Nanobody design against an AlpA family phage regulatory protein

The target is an AlpA family phage regulatory protein from Burkholderiales, possibly a single domain of it.

Target sequence: MEKLQALQVEMPQAGYIRQAGLLEVLPISPATLWRWVNKDAFPKPVKLSSRVTAWRFDEVRCWLQANG

Starting nanobody, numbered sequentially rather than by an antibody scheme: QVQLQESGGGLVQAGGSLRLSCAASGNIGIIIEFGWYRQAPGKERELVASITNYGRTNYADSVKGRFTISRDNAKNTVYLQMNSLKPEDTAVYYCAAEILLPSGRVEPGGTEYPYWGQGTQVTVSS

Predicted complex (target, then binder):
Amino acid sequence: MEKLQALQVEMPQAGYIRQAGLLEVLPISPATLWRWVNKDAFPKPVKLSSRVTAWRFDEVRCWLQANG
Amino acid sequence: QVQLQESGGGLVQAGGSLRLSCAASGNIGIIIEFGWYRQAPGKERELVASITNYGRTNYADSVKGRFTISRDNAKNTVYLQMNSLKPEDTAVYYCAAEILLPSGRVEPGGTEYPYWGQGTQVTVSS
Repeated sequence: MEKLQALQVEMPQAGYIRQAGLLEVLPISPATLWRWVNKDAFPKPVKLSSRVTAWRFDEVRCWLQANG
Repeated sequence: QVQLQESGGGLVQAGGSLRLSCAASGNIGIIIEFGWYRQAPGKERELVASITNYGRTNYADSVKGRFTISRDNAKNTVYLQMNSLKPEDTAVYYCAAEILLPSGRVEPGGTEYPYWGQGTQVTVSS
């Protein structure tokens, strides 16, 4: 309860986060993150360029709020 | 200290319907996915249906068109509407879930279904 609630309150309102930063905030394995993405259980990332893939903070925040 | 509790099982004649429910309680953060499994005597446990927190569903071929999985996230509850029941649907039905705990911790090793209910018997007579 407390860590997920703290993440919901402290998440930025806008911007992007790459995988490494996302996994610091959401302490799961990379394998778990991509398993959730691939089965439509977590927001899909966007490509900011051909070499940069990131998640929208607003989508991650909404995901936390909708499920918490 | 997460618990899953199934209900709605029973005896029904072939062609009939049952609706199973499973309520999750305890220290729940986010329920990533619910699954319904069944195990008939002498057989291996099989996935019947699953539903993610975004509502994506999957069904075993043997139940497509007859069973519908749904969830109510506000109640932490998953349902299985079973229509046109056949004797071969007779089994113990288990609710299972992948859950992210409020601490931000997920089950070790990323295992999909670490939480299971005790099961509810469904018996379909001819």

All structures and effects on binding described here are computed predictions, not experimental measurements.

Step 1. Thr52Leu/Leu101Gln changes CDR2 and CDR3 of the binder. Thr52 rests against target Lys39 and Ala41 and hydrogen-bonds to the backbone of Asp40, while Leu101 only grazes target Leu4. The pair is predicted to be harmful, so the starting design remains the current lead. Leu52 touches Lys39 and Asp40 but has no hydroxyl for the hydrogen bond, and Gln101 finds no lasting contact. Binder Glu33, Tyr54 and Leu100 also lose some packing. The missing bond is a plausible cause, though the replacements are not tested separately.

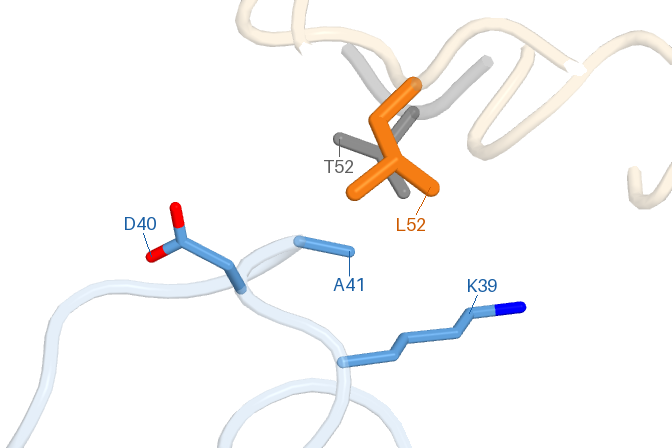
Thr52Leu beside target Lys39, Asp40 and Ala41, with the old side chain gray, the new one orange and target residues blue. The close-ups each come from a single predicted structure, whose polar contacts are dashed; a bond that most other predictions lack is treated as absent in the text.

Step 2. Ile32Leu/Glu98Pro alters CDR1 and CDR3. Binder Ile32 lies against target Trp36 and Trp63. Binder Glu98 forms salt bridges with Arg35 and Lys39, and both touches and hydrogen-bonds to Trp36. The variant ranks far lower than the current lead, and no reliable bound arrangement emerges. Proline removes the charge and constrains the backbone, while leucine shifts a branch point next to the tryptophans; either could be responsible.

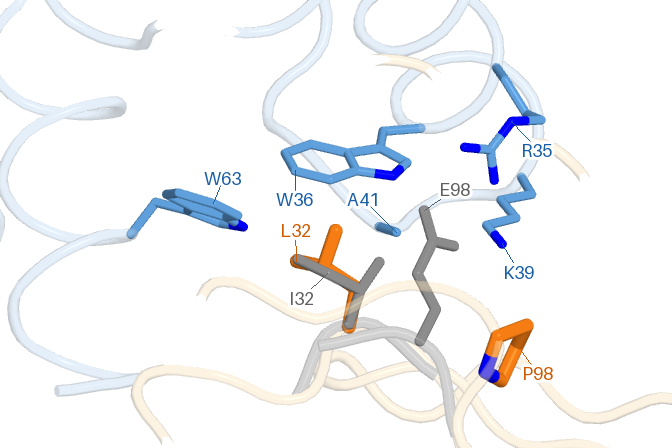
Ile32Leu/Glu98Pro laid onto the earlier design's pose, with target Arg35, Trp36, Lys39 and Trp63.

Step 3. Glu98Val alone replaces the binder carboxylate that engages target Arg35, Trp36 and Lys39. The predicted effect is strongly negative, and again the binder cannot be placed with confidence. Valine lacks proline's backbone restriction, so the shared loss of the acidic group is the simplest explanation for both results. This positively charged stretch of target helix appears to need a negative partner.

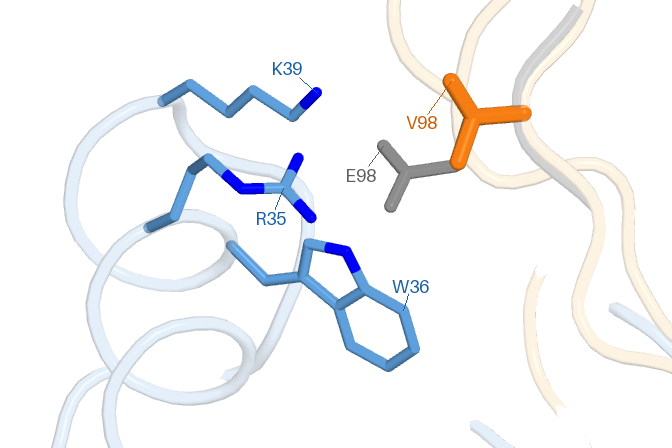
Glu98Val superposed on the earlier design's pose, near target Arg35, Trp36 and Lys39.

Step 4. Glu112Gly removes another CDR3 glutamate, one with no steady hold on the target. It is predicted to be harmless but brings no gain, and the current lead stays. Gly112 makes no contact either. The contrast with Glu98 suggests that the placement of a negative charge matters more than the binder's net charge.

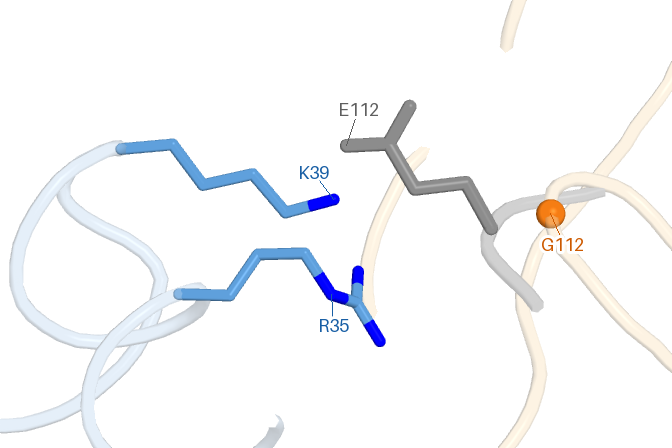
Glu112Gly, with target Arg35 and Lys39 drawn.

Step 5. Glu107Tyr/Gly110Ser changes CDR3 residues that have no regular partner on the target. The variant ranks about level with the current lead and is not kept. Neither new side chain engages the target. The backbone hydrogen bond between binder Pro102 and target Leu4 disappears at no evident cost, so it is probably dispensable.

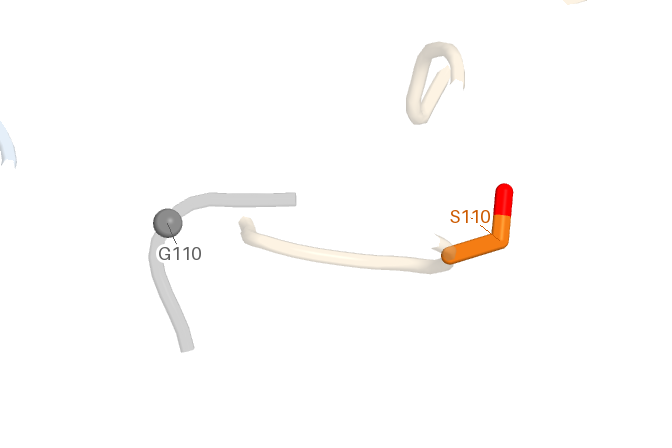
Gly110Ser, with the old binder laid onto the new pose and no target residue near enough to draw.

Step 6. Glu112Pro puts a rigid residue in place of the binder's unengaged CDR3 glutamate. Predicted binding is essentially unchanged, and the current lead stands. Pro112 also stays clear of the target. With both glycine and proline tolerated, the interface seems indifferent to flexibility here.

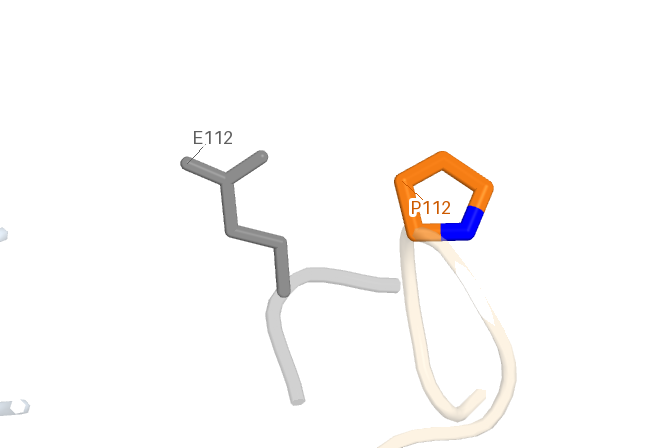
Glu112Pro, with the old binder superposed on the new pose and no target residue within drawing range.

Step 7. Leu100Met/Glu112Tyr lies wholly in CDR3. Binder Leu100 sits against target Leu4, Trp36 and Trp63, whereas Glu112 has no stable contact. The predicted effect is neutral, and neither replacement is carried forward. Met100 keeps Leu4 and Trp36 but lets go of Trp63, and Tyr112 gains no partner. A flexible hydrophobic chain seems an adequate substitute on this nonpolar patch.

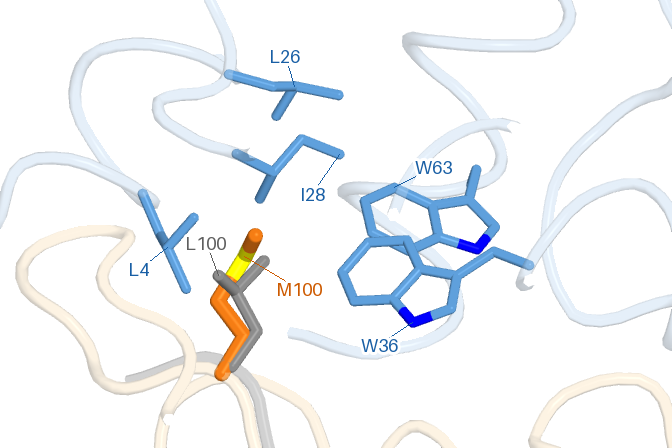
Leu100Met among target Leu4, Leu26, Ile28, Trp36 and Trp63.

Step 8. Asn53Thr/Leu100Arg spans CDR2 and CDR3. Binder Asn53 touches target Ala41 and Asn67, hydrogen-bonding to the backbone of the former and also to the latter. Leu100 covers target Leu4, Trp36 and Trp63. This variant is predicted to bind more weakly and is set aside. Thr53 touches only Ala41, with no hydrogen bond. Arg100 trades Leu4 for Leu26, and binder Pro102 loses its bond to Leu4. New contacts from binder Thr52, Tyr54 and Arg56 to target Lys39 and Asp40 do not compensate. The cost may come from the lost bonds at 53, from a charge among nonpolar residues, or from both.

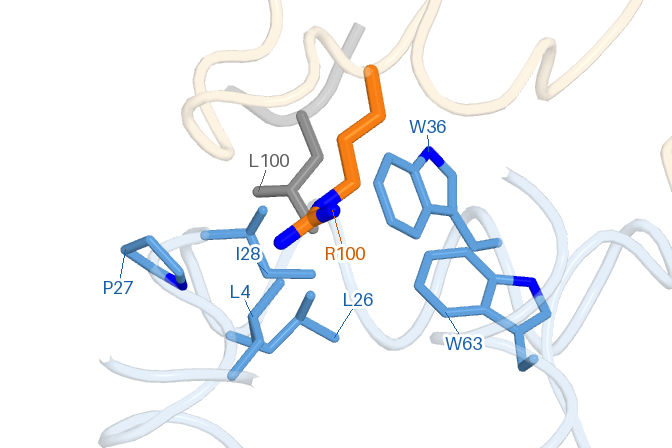
Leu100Arg with target Leu4, Leu26, Pro27, Ile28, Trp36 and Trp63.

Step 9. Gly110Asp adds a negative charge at a CDR3 position with no lasting target contact. It is expected neither to help nor to hurt, leaving the current lead in place. Asp110 pairs with nothing on the target, which probably explains the lack of effect.

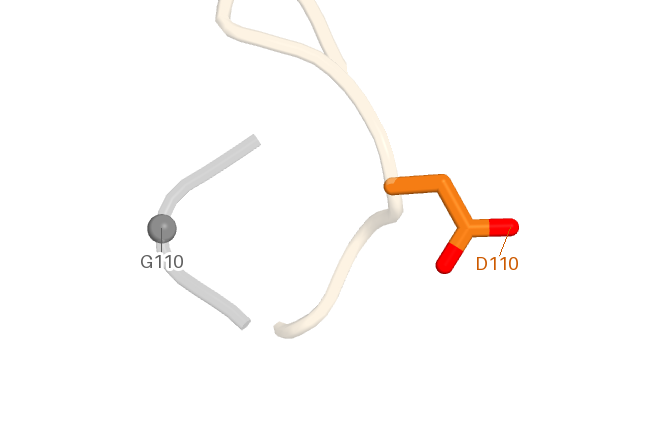
Gly110Asp, with the old binder laid onto the new pose and no target residue close enough to show.

Step 10. Tyr54Lys/Leu100Thr changes CDR2 and CDR3. Binder Tyr54 lies along the target loop from Asp40 to Pro43 and reaches Trp63, and Leu100 meets target Leu4, Trp36 and Trp63. The pair ranks about the same as the current lead and is not adopted. Lys54 retains all of tyrosine's partners except Pro43, presumably through its long aliphatic stem. Thr100 touches only Trp36, and the Pro102 bond to target Leu4 goes. Unless opposing effects cancel, neither the ring at 54 nor the full reach of Leu100 is essential.

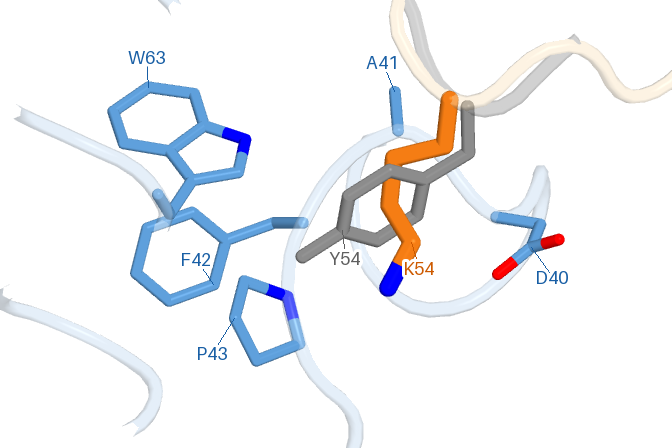
Tyr54Lys against target Asp40, Ala41, Phe42, Pro43 and Trp63.

Step 11. Tyr54Leu exchanges the binder's aromatic ring on target Asp40, Ala41, Phe42, Pro43 and Trp63 for a smaller aliphatic group. The replacement is predicted to be helpful, and this variant becomes the current lead. Leu54 keeps Asp40, Ala41 and Phe42 but gives up Pro43 and Trp63, and binder Asn53 loses its hydrogen bond to target Asn67. The contacts alone do not explain the gain. A compact nonpolar side chain may simply settle against this loop more easily than tyrosine or lysine.

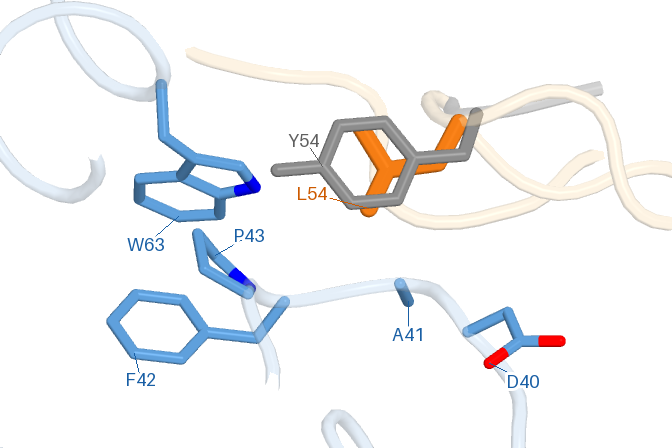
Tyr54Leu beside target Asp40, Ala41, Phe42, Pro43 and Trp63.

Step 12. Thr52Gly/Gly104Trp shrinks a CDR2 residue and enlarges one in CDR3. In the current lead, Thr52 touches target Lys39, Asp40 and Ala41 and hydrogen-bonds to the Asp40 backbone; Gly104 just brushes Lys3, Leu4 and Pro27. The combination is expected to hurt badly and is dropped. Gly52 has no steady contact, while Trp104 lies against target Leu26, Pro27 and Leu64. As in step 1, a lower rank accompanies loss of the threonine hydroxyl, although the bulky tryptophan could also strain the fit.

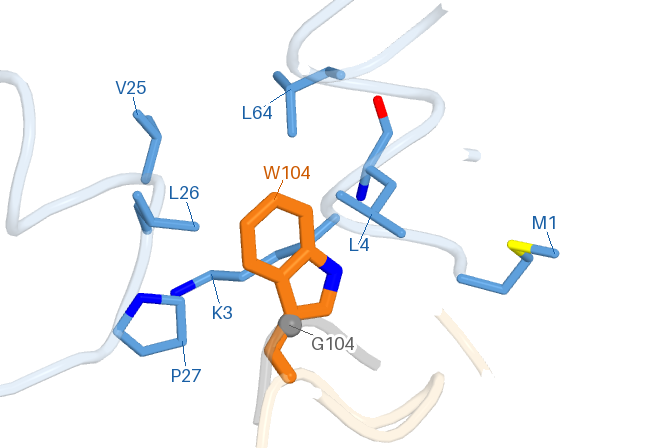
Gly104Trp near target Lys3, Leu4, Leu26, Pro27 and Leu64.

Step 13. Gly29Thr/Arg56Lys changes CDR1 and CDR2. Binder Gly29 skims target Leu4 and Asn67. Arg56 leans on target Asp40, forms a salt bridge with it and hydrogen-bonds to the Asn38 backbone. The pair is predicted to be harmless, without displacing the current lead. Thr29 stays marginal, now also brushing Met1 and Gly68. Lys56 still touches Asp40 but makes neither polar link, suggesting that those links contribute little.

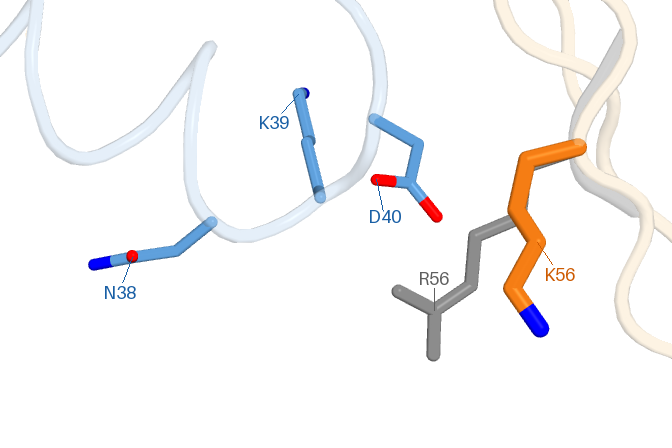
Arg56Lys next to target Asn38, Lys39 and Asp40.

Step 14. Asn53Ser/Pro102Met again alters CDR2 and CDR3. Binder Asn53 now touches target Ala41 and hydrogen-bonds to its backbone, while Pro102 bonds to target Leu4 backbone to backbone. The variant is predicted to bind more tightly, and both replacements enter the current lead. Ser53 keeps the Ala41 bond, adds one to Trp63 and bonds to Asn67 through its own backbone. Binder framework residue Asn73 gains hydrogen bonds to target Asn67 and the Ala66 backbone. Met102 has no steady contact. A small polar residue at 53 may allow a closer approach than asparagine or the branched threonine, but its share of the gain is not isolated.

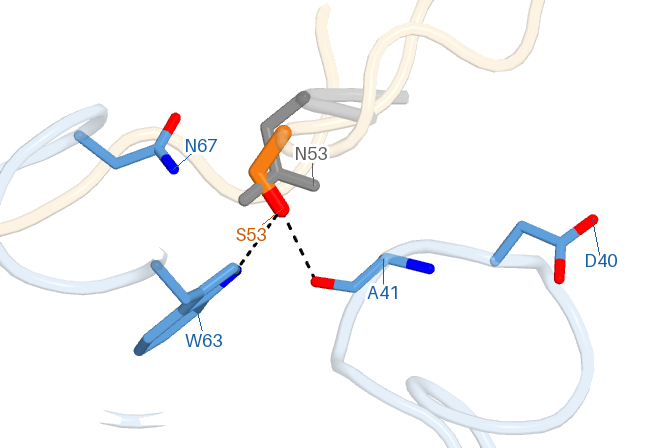
Asn53Ser with target Asp40, Ala41, Trp63 and Asn67.

Step 15. Glu112Gly is tried on the updated current lead, where this CDR3 glutamate still has no consistent partner. The predicted effect is again negligible, and the replacement is not retained. Gly112 remains out of contact. Binder Leu100 shifts from target Trp36 to Met1, further suggesting that its exact packing is adjustable.

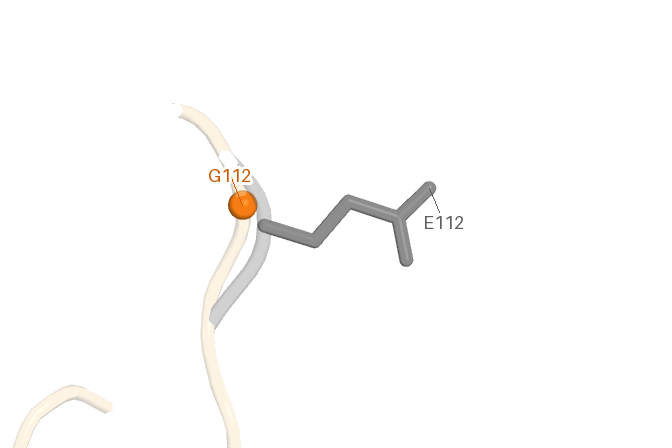
Glu112Gly, with no target residue near enough to be drawn.

Step 16. Ile30Val/Val106Leu shortens a CDR1 side chain and lengthens one in CDR3. Binder Ile30 rests on target Trp63, Leu64 and Asn67, and Val106 on Trp36. The pair ranks higher and gives the new current lead. Val30 releases Leu64 but keeps the other partners, and Leu106 stays on Trp36. Elsewhere, binder Asn27 hydrogen-bonds to target Glu2, Met102 settles against Glu2, and framework Arg71 takes over the Asn67 bond from Asn73. These changes suggest a small reseating of the binder, which cannot be assigned to either replacement alone.

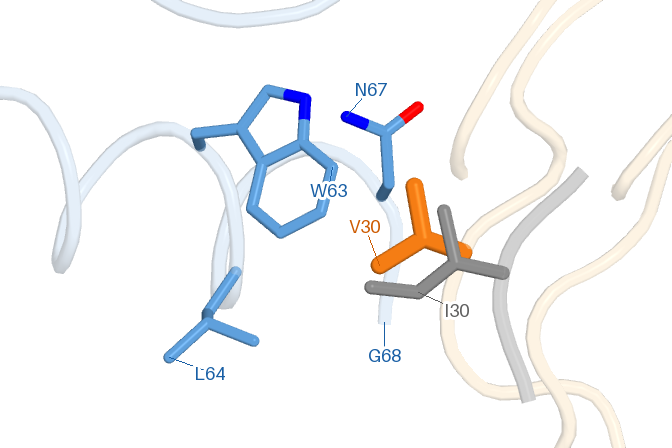
Ile30Val beside target Trp63, Leu64, Asn67 and Gly68.

Step 17. Ile32Phe introduces an aromatic ring where the binder's CDR1 isoleucine meets target Trp36 and Trp63. It is predicted to be very harmful and is not kept. No dependable model of the complex results, so new contacts cannot be described. Phenylalanine is also hydrophobic, which points to size or shape as the likely problem. A tight fit here would also be consistent with the leucine variant of step 2.

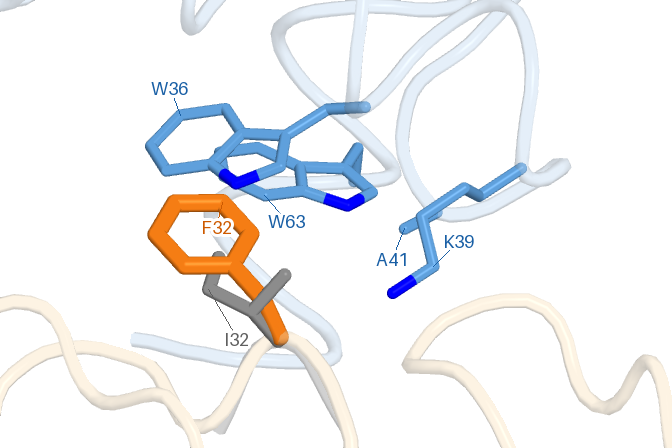
Ile32Phe with target Trp36, Lys39, Ala41 and Trp63.

Step 18. Gly29His/Ser53Leu enlarges residues in CDR1 and CDR2. Binder Gly29 lightly touches target Leu4, Asn67 and Gly68, and Ser53 hydrogen-bonds to Trp63 and the Ala41 backbone. The variant ranks far lower, and the current lead is retained. Its placement on the target is uncertain. Leucine cannot make serine's side-chain hydrogen bonds and may crowd the site, though histidine could also clash where threonine was tolerated.

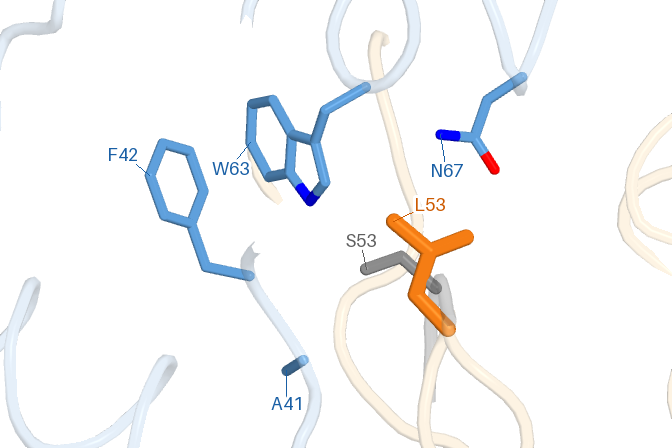
Ser53Leu near target Ala41, Phe42, Trp63 and Asn67.

The best design overall comes from step 16 and carries Ile30Val/Asn53Ser/Tyr54Leu/Pro102Met/Val106Leu. It ranks far higher than the start, and its interface is predicted with confidence.

Final sequence: QVQLQESGGGLVQAGGSLRLSCAASGNIGVIIEFGWYRQAPGKERELVASITSLGRTNYADSVKGRFTISRDNAKNTVYLQMNSLKPEDTAVYYCAAEILLMSGRLEPGGTEYPYWGQGTQVTVSS

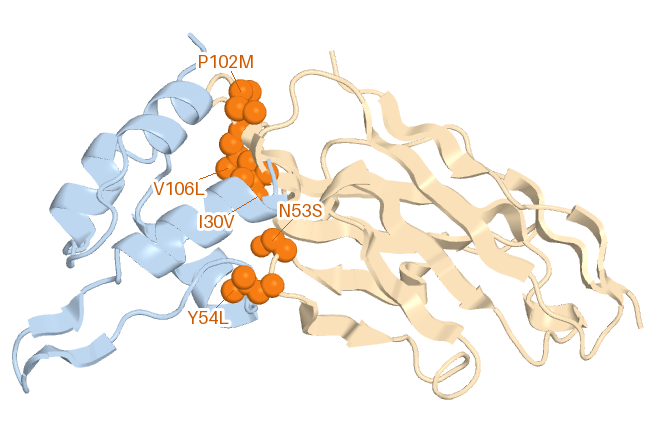
The whole final complex, with the target pale blue, the binder pale orange and side chains that differ from the start as orange spheres.

The predictions favor a binder that meets the target's basic patch with acid and its tryptophans with modest aliphatic side chains. The clearest requirements are binder Glu98, facing Arg35, Trp36 and Lys39, and Ile32, against Trp36 and Trp63; valine at 98 and phenylalanine at 32 are each enough to disrupt the modelled complex. Binder Glu33 also pairs with Lys39, but is untested. Val30 and Leu106, favored as a pair, cover target Trp63 and Trp36 respectively. Position 100 appears to accept methionine or threonine as well as leucine, while arginine is suspect.

Along the target's Asp40 to Pro43 loop, the predictions favor small hydrogen-bonding residues, Thr52 and Ser53, followed by Leu54, which in the final model also reaches Pro43 and Trp63. Leucine or glycine at 52, threonine or leucine at 53, histidine at 29 and tryptophan at 104 are best avoided, though each is seen only with a second replacement. Binder Met102 ends up along target Glu2 to Gln5, without separate evidence of its value. The replacements tried at binder positions 107, 110 and 112 make no steady contact and offer no predicted gain.